# Minibinder design against a gammaproteobacterial TNase-like protein

The target is a TNase-like domain-containing protein from Gammaproteobacteria, possibly just one domain of it.

Target sequence: MFKTHPLNTLFLSLIVSTKACFGEESLPVFARVVSVYDGDTFRVDIESWPRFLGKDLPIRVKGVDTPEMKGKCLLERKKAREAKEYTTYFLKSSKTVTLSNLERGKFFRVLADVEVAGRNLSRELIERELGVPY

Starting binder: NLIKELKKYLDEIRREVEKGTVTLKKMAELISMFEAMEQITKDEKYRKLLKEAKEFVREAYERRAQ

The predicted pose of the binder on its target:
Amino acid sequence: MFKTHPLNTLFLSLIVSTKACFGEESLPVFARVVSVYDGDTFRVDIESWPRFLGKDLPIRVKGVDTPEMKGKCLLERKKAREAKEYTTYFLKSSKTVTLSNLERGKFFRVLADVEVAGRNLSRELIERELGVPY
Amino acid sequence: NLIKELKKYLDEIRREVEKGTVTLKKMAELISMFEAMEQITKDEKYRKLLKEAKEFVREAYERRAQ
């Protein structure tokens, strides 16, 4: 056990601080779309990851909630199809999509910010009234 | 066995980093990837292995970036 010298205390504090700061930020991940389930949910392959982790990964778009495909009323189901069609169009406008700020979601989904060519999918859906801020 | 595959993959990474054949840019990418994997896995054994690998690469990165 170290004596309580000022240098030892500062050293321990610095180690804790640097560990907490470094590695908090993740780089964007490039992914290829495998399938689109609805306006805010799709699946991807992340080829830069080992296959047992990055294949057929379910993505949930952060910041937006689109209507459910199996909604109770006709209007909700119609809006859900429109949202799915737009998301499909958006995601397929490029060979790869950019995922960032990955988080674990409910039902084994991965939450992510989704961009193509500098455009954010959540924002595009909300601006087109195909989803609401979530 | 999925945990066995992860251990094998991480052991390969550790060996390459120890040999000094991994660039600083690649080490930063590995740290980011391990951070993302750690955040999205719910299996505590996977998370522990990923955290340990991340810290190993981070320490190696910091030594070489001096």

The target's site is largely hydrophobic, with Trp49, Pro50, Phe52 and Leu53 on one loop and Leu102, Arg104, Phe108 and Val110 nearby. The 66-residue starting binder covers Pro50 and Phe52 with helix 1, runs helix 2 from Leu27 across Trp49 to Arg104, and reaches Phe22 with helices 2 and 3.

All structures and binding outcomes here are predictions, with no measurements behind them. Each candidate is built from, and compared with, the best design so far, called the reference.

## Lys42Tyr

Lys42Tyr leaves predicted affinity about the same. In the binder's loop after helix 2, lysine lies against target Arg104 and Phe108. Tyrosine keeps only Phe108, while binder Glu29 picks up target Leu27. The starting design remains the reference.

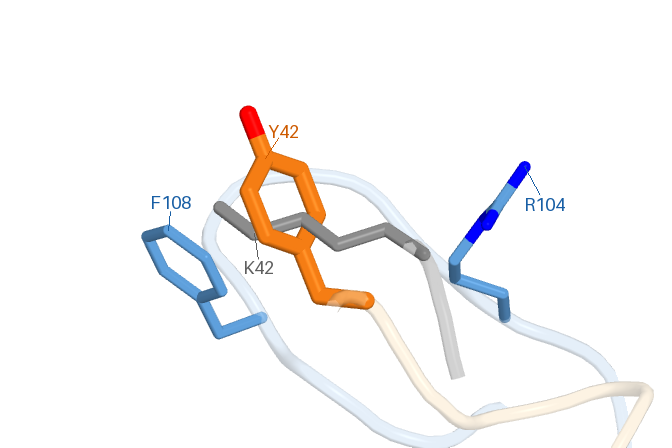
Lys42Tyr, with the old side chain gray, the new one orange, and target Arg104 and Phe108 blue. The close-ups each come from a single predicted structure, whose polar contacts are dashed; the discussion ignores those that don't recur across predictions.

## Arg47Met

With Arg47Met, computed binding holds level. The pose shifts, but neither side chain at this helix 3 position makes a lasting target contact. The change is not kept.

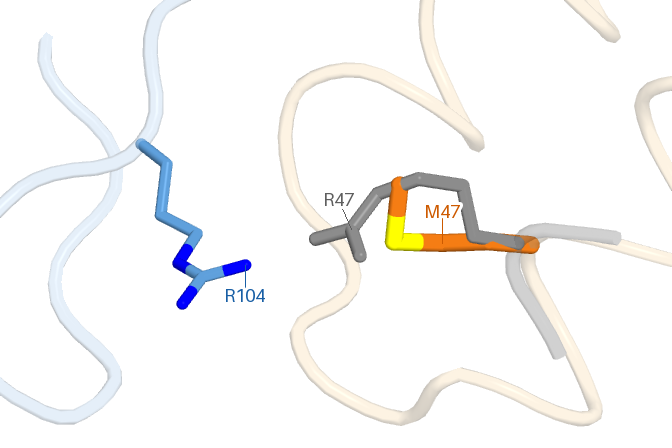
Arg47Met, shown with target Arg104.

## Glu55Lys

Glu55Lys is predicted to make little difference to binding and is set aside. Neither residue engages the target steadily from this part of helix 3, which probably explains why reversing the charge is tolerated.

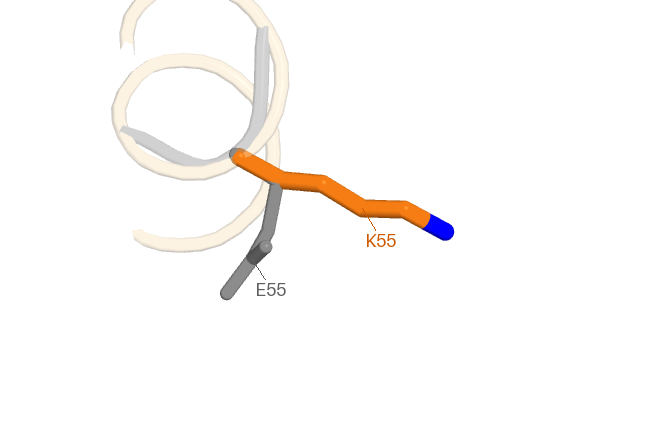
Glu55Lys, with the old binder laid onto the new pose and no target residue close enough to draw.

## Tyr9Asp

Predicted affinity decreases with Tyr9Asp, so tyrosine stays. Its ring on helix 1 rests against target Pro50 and Phe52, whereas the aspartate candidate cannot be placed reliably. A short, charged side chain is probably a poor partner for those nonpolar rings.

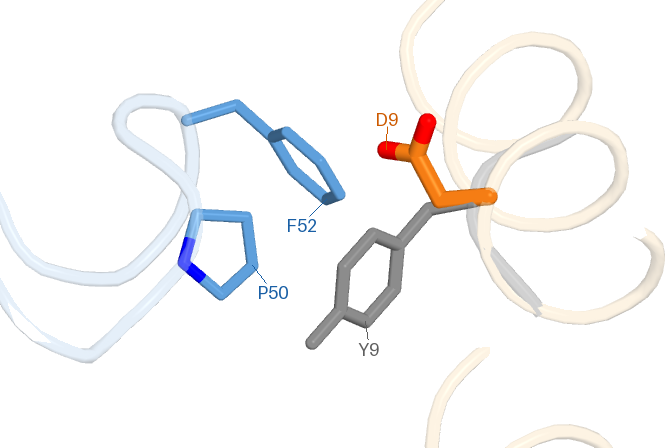
Tyr9Asp laid onto the earlier pose, beside target Pro50 and Phe52.

## Tyr9Val + Ser32Phe

The Tyr9Val + Ser32Phe candidate is expected to be a weaker binder and is dropped. It removes both the ring that meets target Pro50 and Phe52 and the helix 2 serine that hydrogen-bonds to the backbone of target Leu27. Its pose is uncertain, and either change could be responsible.

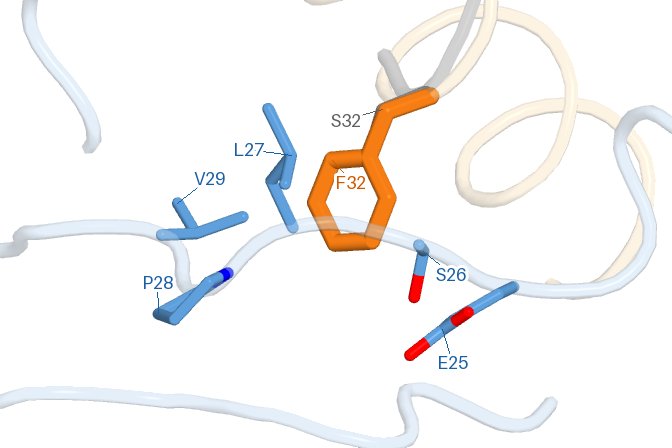
Ser32Phe laid onto the earlier pose, alongside target residues Glu25 to Val29.

## Met33Arg + Lys42Tyr

Computed binding goes up with Met33Arg + Lys42Tyr, and this candidate becomes the reference. On helix 2, Met33 touches only target Trp49. Arginine preserves that contact, plausibly through its long aliphatic stem, and also reaches target Ser48, hydrogen-bonding to its backbone. Tyr42 contacts target Arg104 and Phe108, as lysine does. Since Lys42Tyr alone is neutral, arginine is the likelier source of the gain.

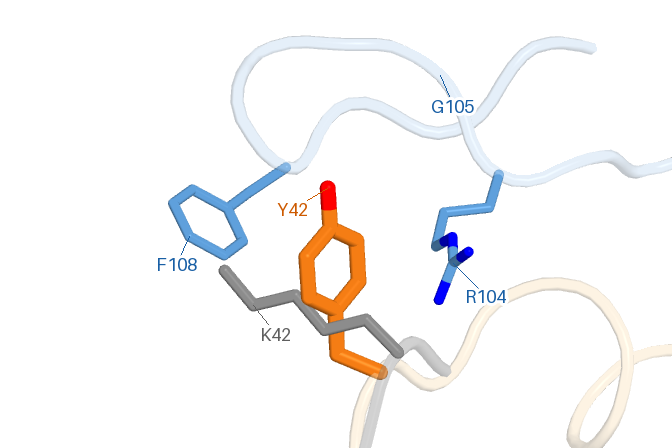
Lys42Tyr with target Arg104, Gly105 and Phe108.

## Glu5Ala + Ile40Leu

Glu5Ala + Ile40Leu is predicted to impair binding severely, and neither change is kept. In the reference, Glu5 on helix 1 leans on target Phe52, and Ile40 on helix 2 nestles among target Trp49, Leu102, Glu103 and Val110. Leucine branches differently and may fit this pocket poorly, but the candidate has no dependable pose, and the loss of Glu5 may also matter.

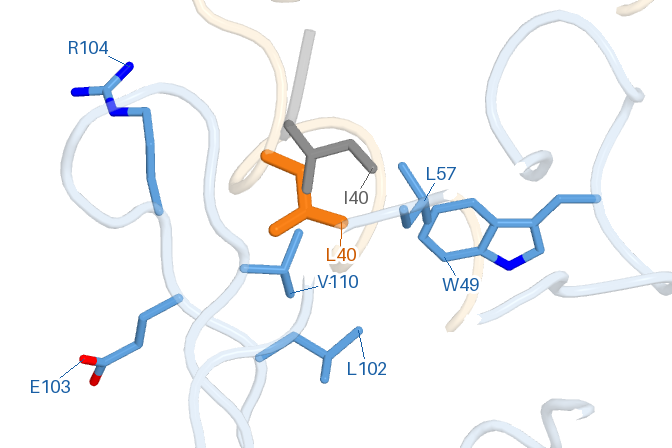
Ile40Leu among target Trp49, Leu57, Leu102, Glu103, Arg104 and Val110.

## Leu6Phe + Ser32Tyr

The modelled interface deteriorates with Leu6Phe + Ser32Tyr, so the reference stands. Position 6 on helix 1 still meets target Phe52. Tyr32 spreads over target Phe22, Gly23, Glu25 and Leu27 but lacks serine's hydrogen bond to the Leu27 backbone. Binder Glu5 also loses target Phe52, and binder Ile40 loses target Glu103. The added bulk may disturb how the helices sit, though the two changes cannot be separated.

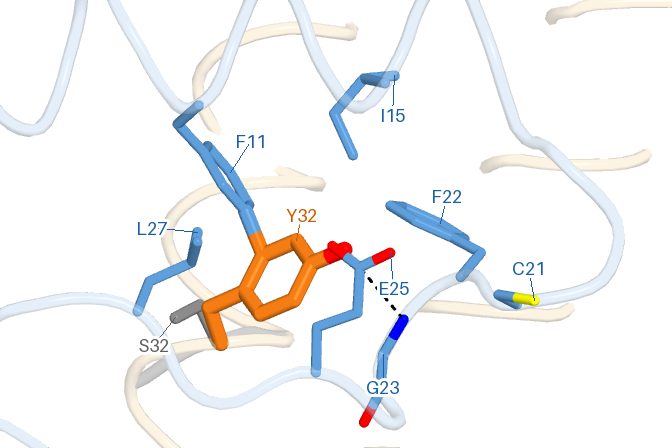
Ser32Tyr, with the old binder laid onto the new pose, near target residues including Phe22, Gly23, Glu25 and Leu27.

## Thr41Val

Predicted affinity increases with Thr41Val, which is carried forward. Threonine in this binder loop only grazes target Arg104, while valine brushes both Arg104 and Leu53. Exchanging a hydroxyl for a methyl may suit the nonpolar leucine, although such faint contacts hardly explain the gain.

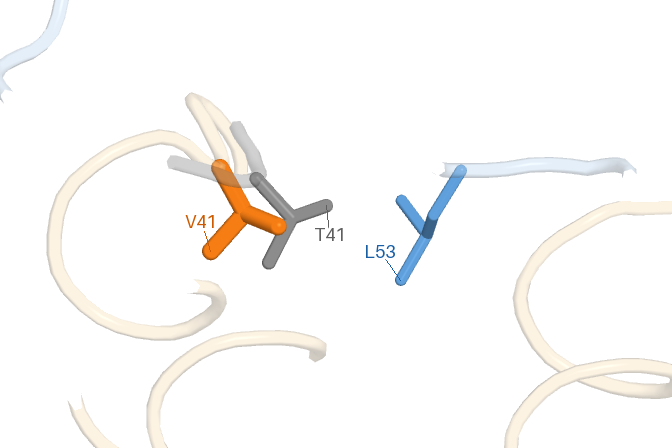
Thr41Val beside target Leu53.

## Arg47Trp

Computed binding goes down with Arg47Trp, and arginine is retained. Binder Arg47 sits near the likewise positive target Arg104. Tryptophan removes that possible repulsion and forms no steady contact of its own, so the contacts do not account for the decline.

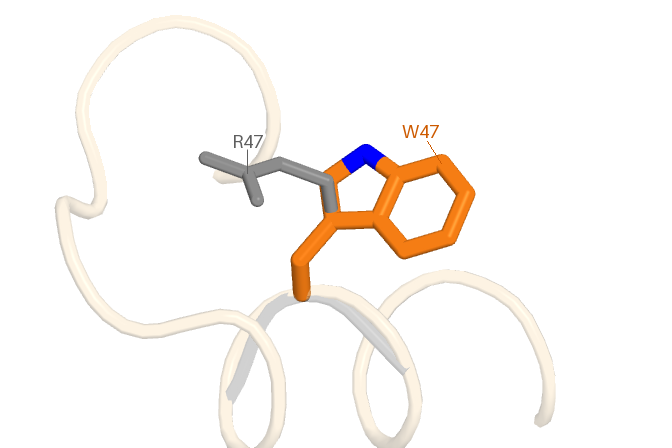
Arg47Trp, with the old binder laid onto the new pose and no target residue within drawing range.

## Met37Val

Met37Val is expected to give a much weaker binder and is rejected. From helix 2, methionine reaches target Trp49, Pro50 and Leu53. Valine loses Pro50, and binder Arg33 no longer lies snugly against target Ser48. A short, beta-branched residue probably underfills this space, and it is also less suited to a helix.

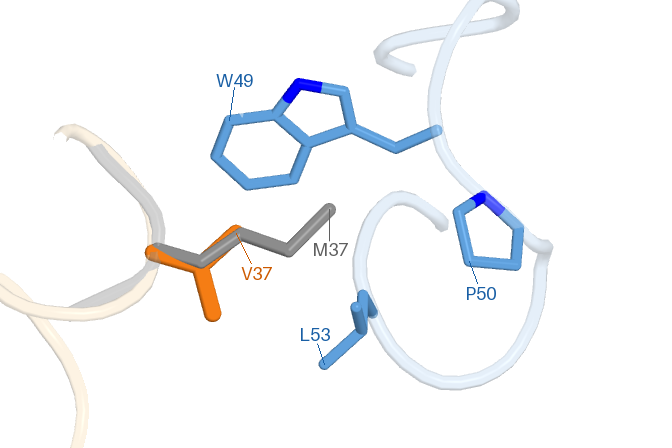
Met37Val with target Trp49, Pro50 and Leu53.

## Leu2Arg + Met37Phe

With Leu2Arg + Met37Phe, predicted affinity decreases sharply, and the pair is discarded. No trustworthy pose emerges. Arginine puts a charge where Leu2 on helix 1 meets target Phe52, and a rigid ring may not fit where flexible Met37 meets target Trp49, Pro50 and Leu53. Either could cause the loss.

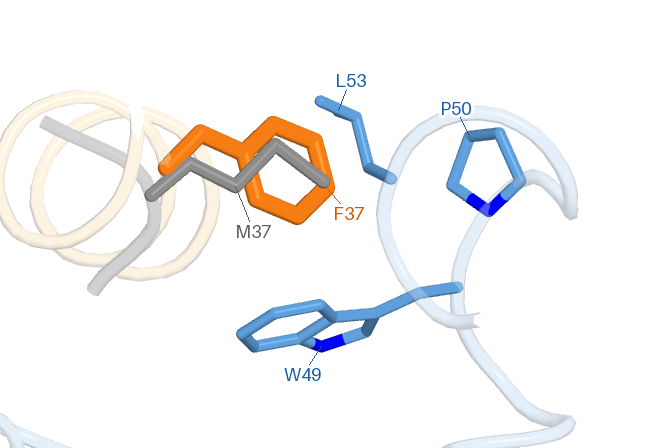
Met37Phe beside target Trp49, Pro50 and Leu53.

## Ala28Met

Ala28Met leaves computed binding essentially unchanged and is not adopted. Alanine on helix 2 skims target Leu27, while the longer methionine settles against target Phe22. This added hydrophobic contact brings no evident benefit.

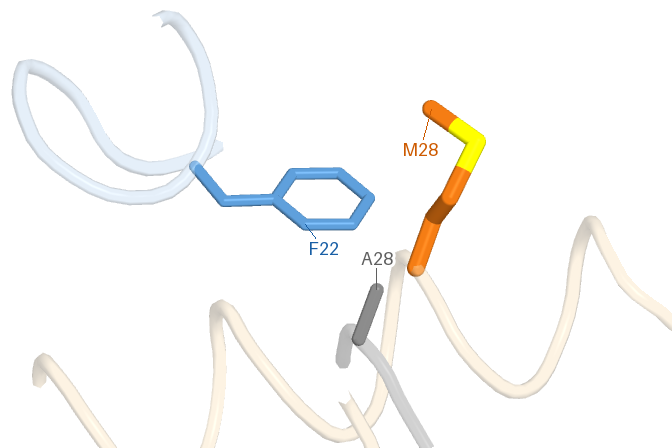
Ala28Met next to target Phe22.

## Arg33Met

The modelled interface deteriorates greatly with the reversion Arg33Met, so arginine stays. Methionine keeps target Trp49 but gives up both the contact and the hydrogen bond with target Ser48. A new backbone hydrogen bond from binder Gln39 to target Arg104 does not compensate. This candidate isolates position 33 and supports arginine's role in the earlier paired gain.

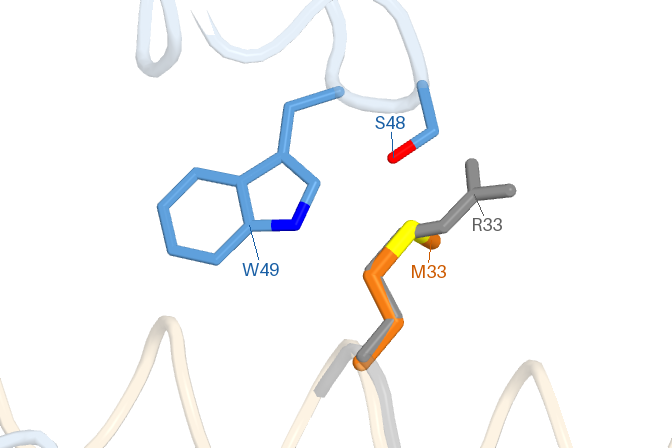
Arg33Met with target Ser48 and Trp49.

## Glu5Lys

Predicted affinity stays about level with Glu5Lys, and the reference is unchanged. Both residues lie against target Phe52, suggesting that this helix 1 position uses the side chain's methylene groups more than its charge.

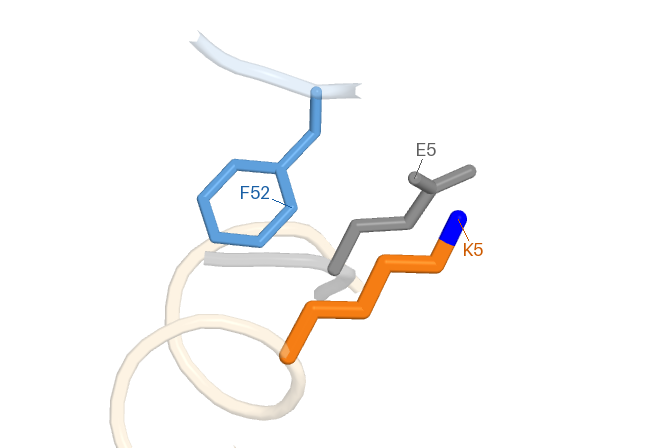
Glu5Lys beside target Phe52.

## Tyr46Met

Tyr46Met is predicted to improve binding and joins the reference. Tyrosine on helix 3 has no steady target partner, whereas methionine lightly touches target Leu53, and binder Gln39 gains a backbone hydrogen bond to target Arg104. The flexible side chain may let this end of the binder settle more closely.

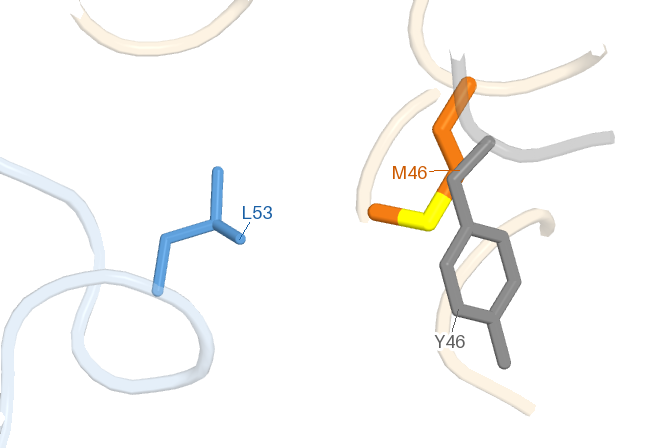
Tyr46Met near target Leu53.

## Met33Arg + Thr41Val + Lys42Tyr + Tyr46Met

The best design overall carries these four changes. It is expected to be a far stronger binder than the starting design, and its interface is modelled with confidence.

Final sequence: NLIKELKKYLDEIRREVEKGTVTLKKMAELISRFEAMEQIVYDEKMRKLLKEAKEFVREAYERRAQ

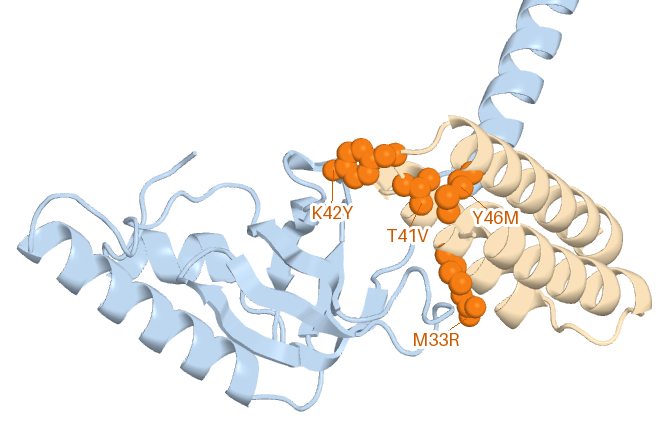
The whole final complex, with the target pale blue, the binder pale orange and the side chains that differ from the start as orange spheres.

## What the target wants from a binder

The predictions favor nonpolar cover for the target loop from Trp49 to Leu53. Binder Leu2, Leu6 and an aromatic Tyr9 gather around target Phe52, with a long side chain of either charge at position 5. On helix 2, Ala36 and a flexible Met37 meet target Trp49, while Ile40 sits among target Trp49, Leu102 and Val110.

They also favor hydrogen bonds to the target's backbone around this patch. The best supported is from binder Arg33 to target Ser48. In the final model, binder Ser32, Gln39 and Tyr42 likewise bond to target Leu27, Arg104 and Gly105, respectively. At the edge of the interface, nonpolar valine and methionine are preferred at binder positions 41 and 46.

The predictions argue against aspartate at binder position 9, methionine at 33, valine at 37 and tryptophan at 47. Aromatics at 32, phenylalanine at 37 and leucine at 40 are also suspect, though each appears only alongside another change. The changes tried at positions 28 and 55 offer no predicted advantage.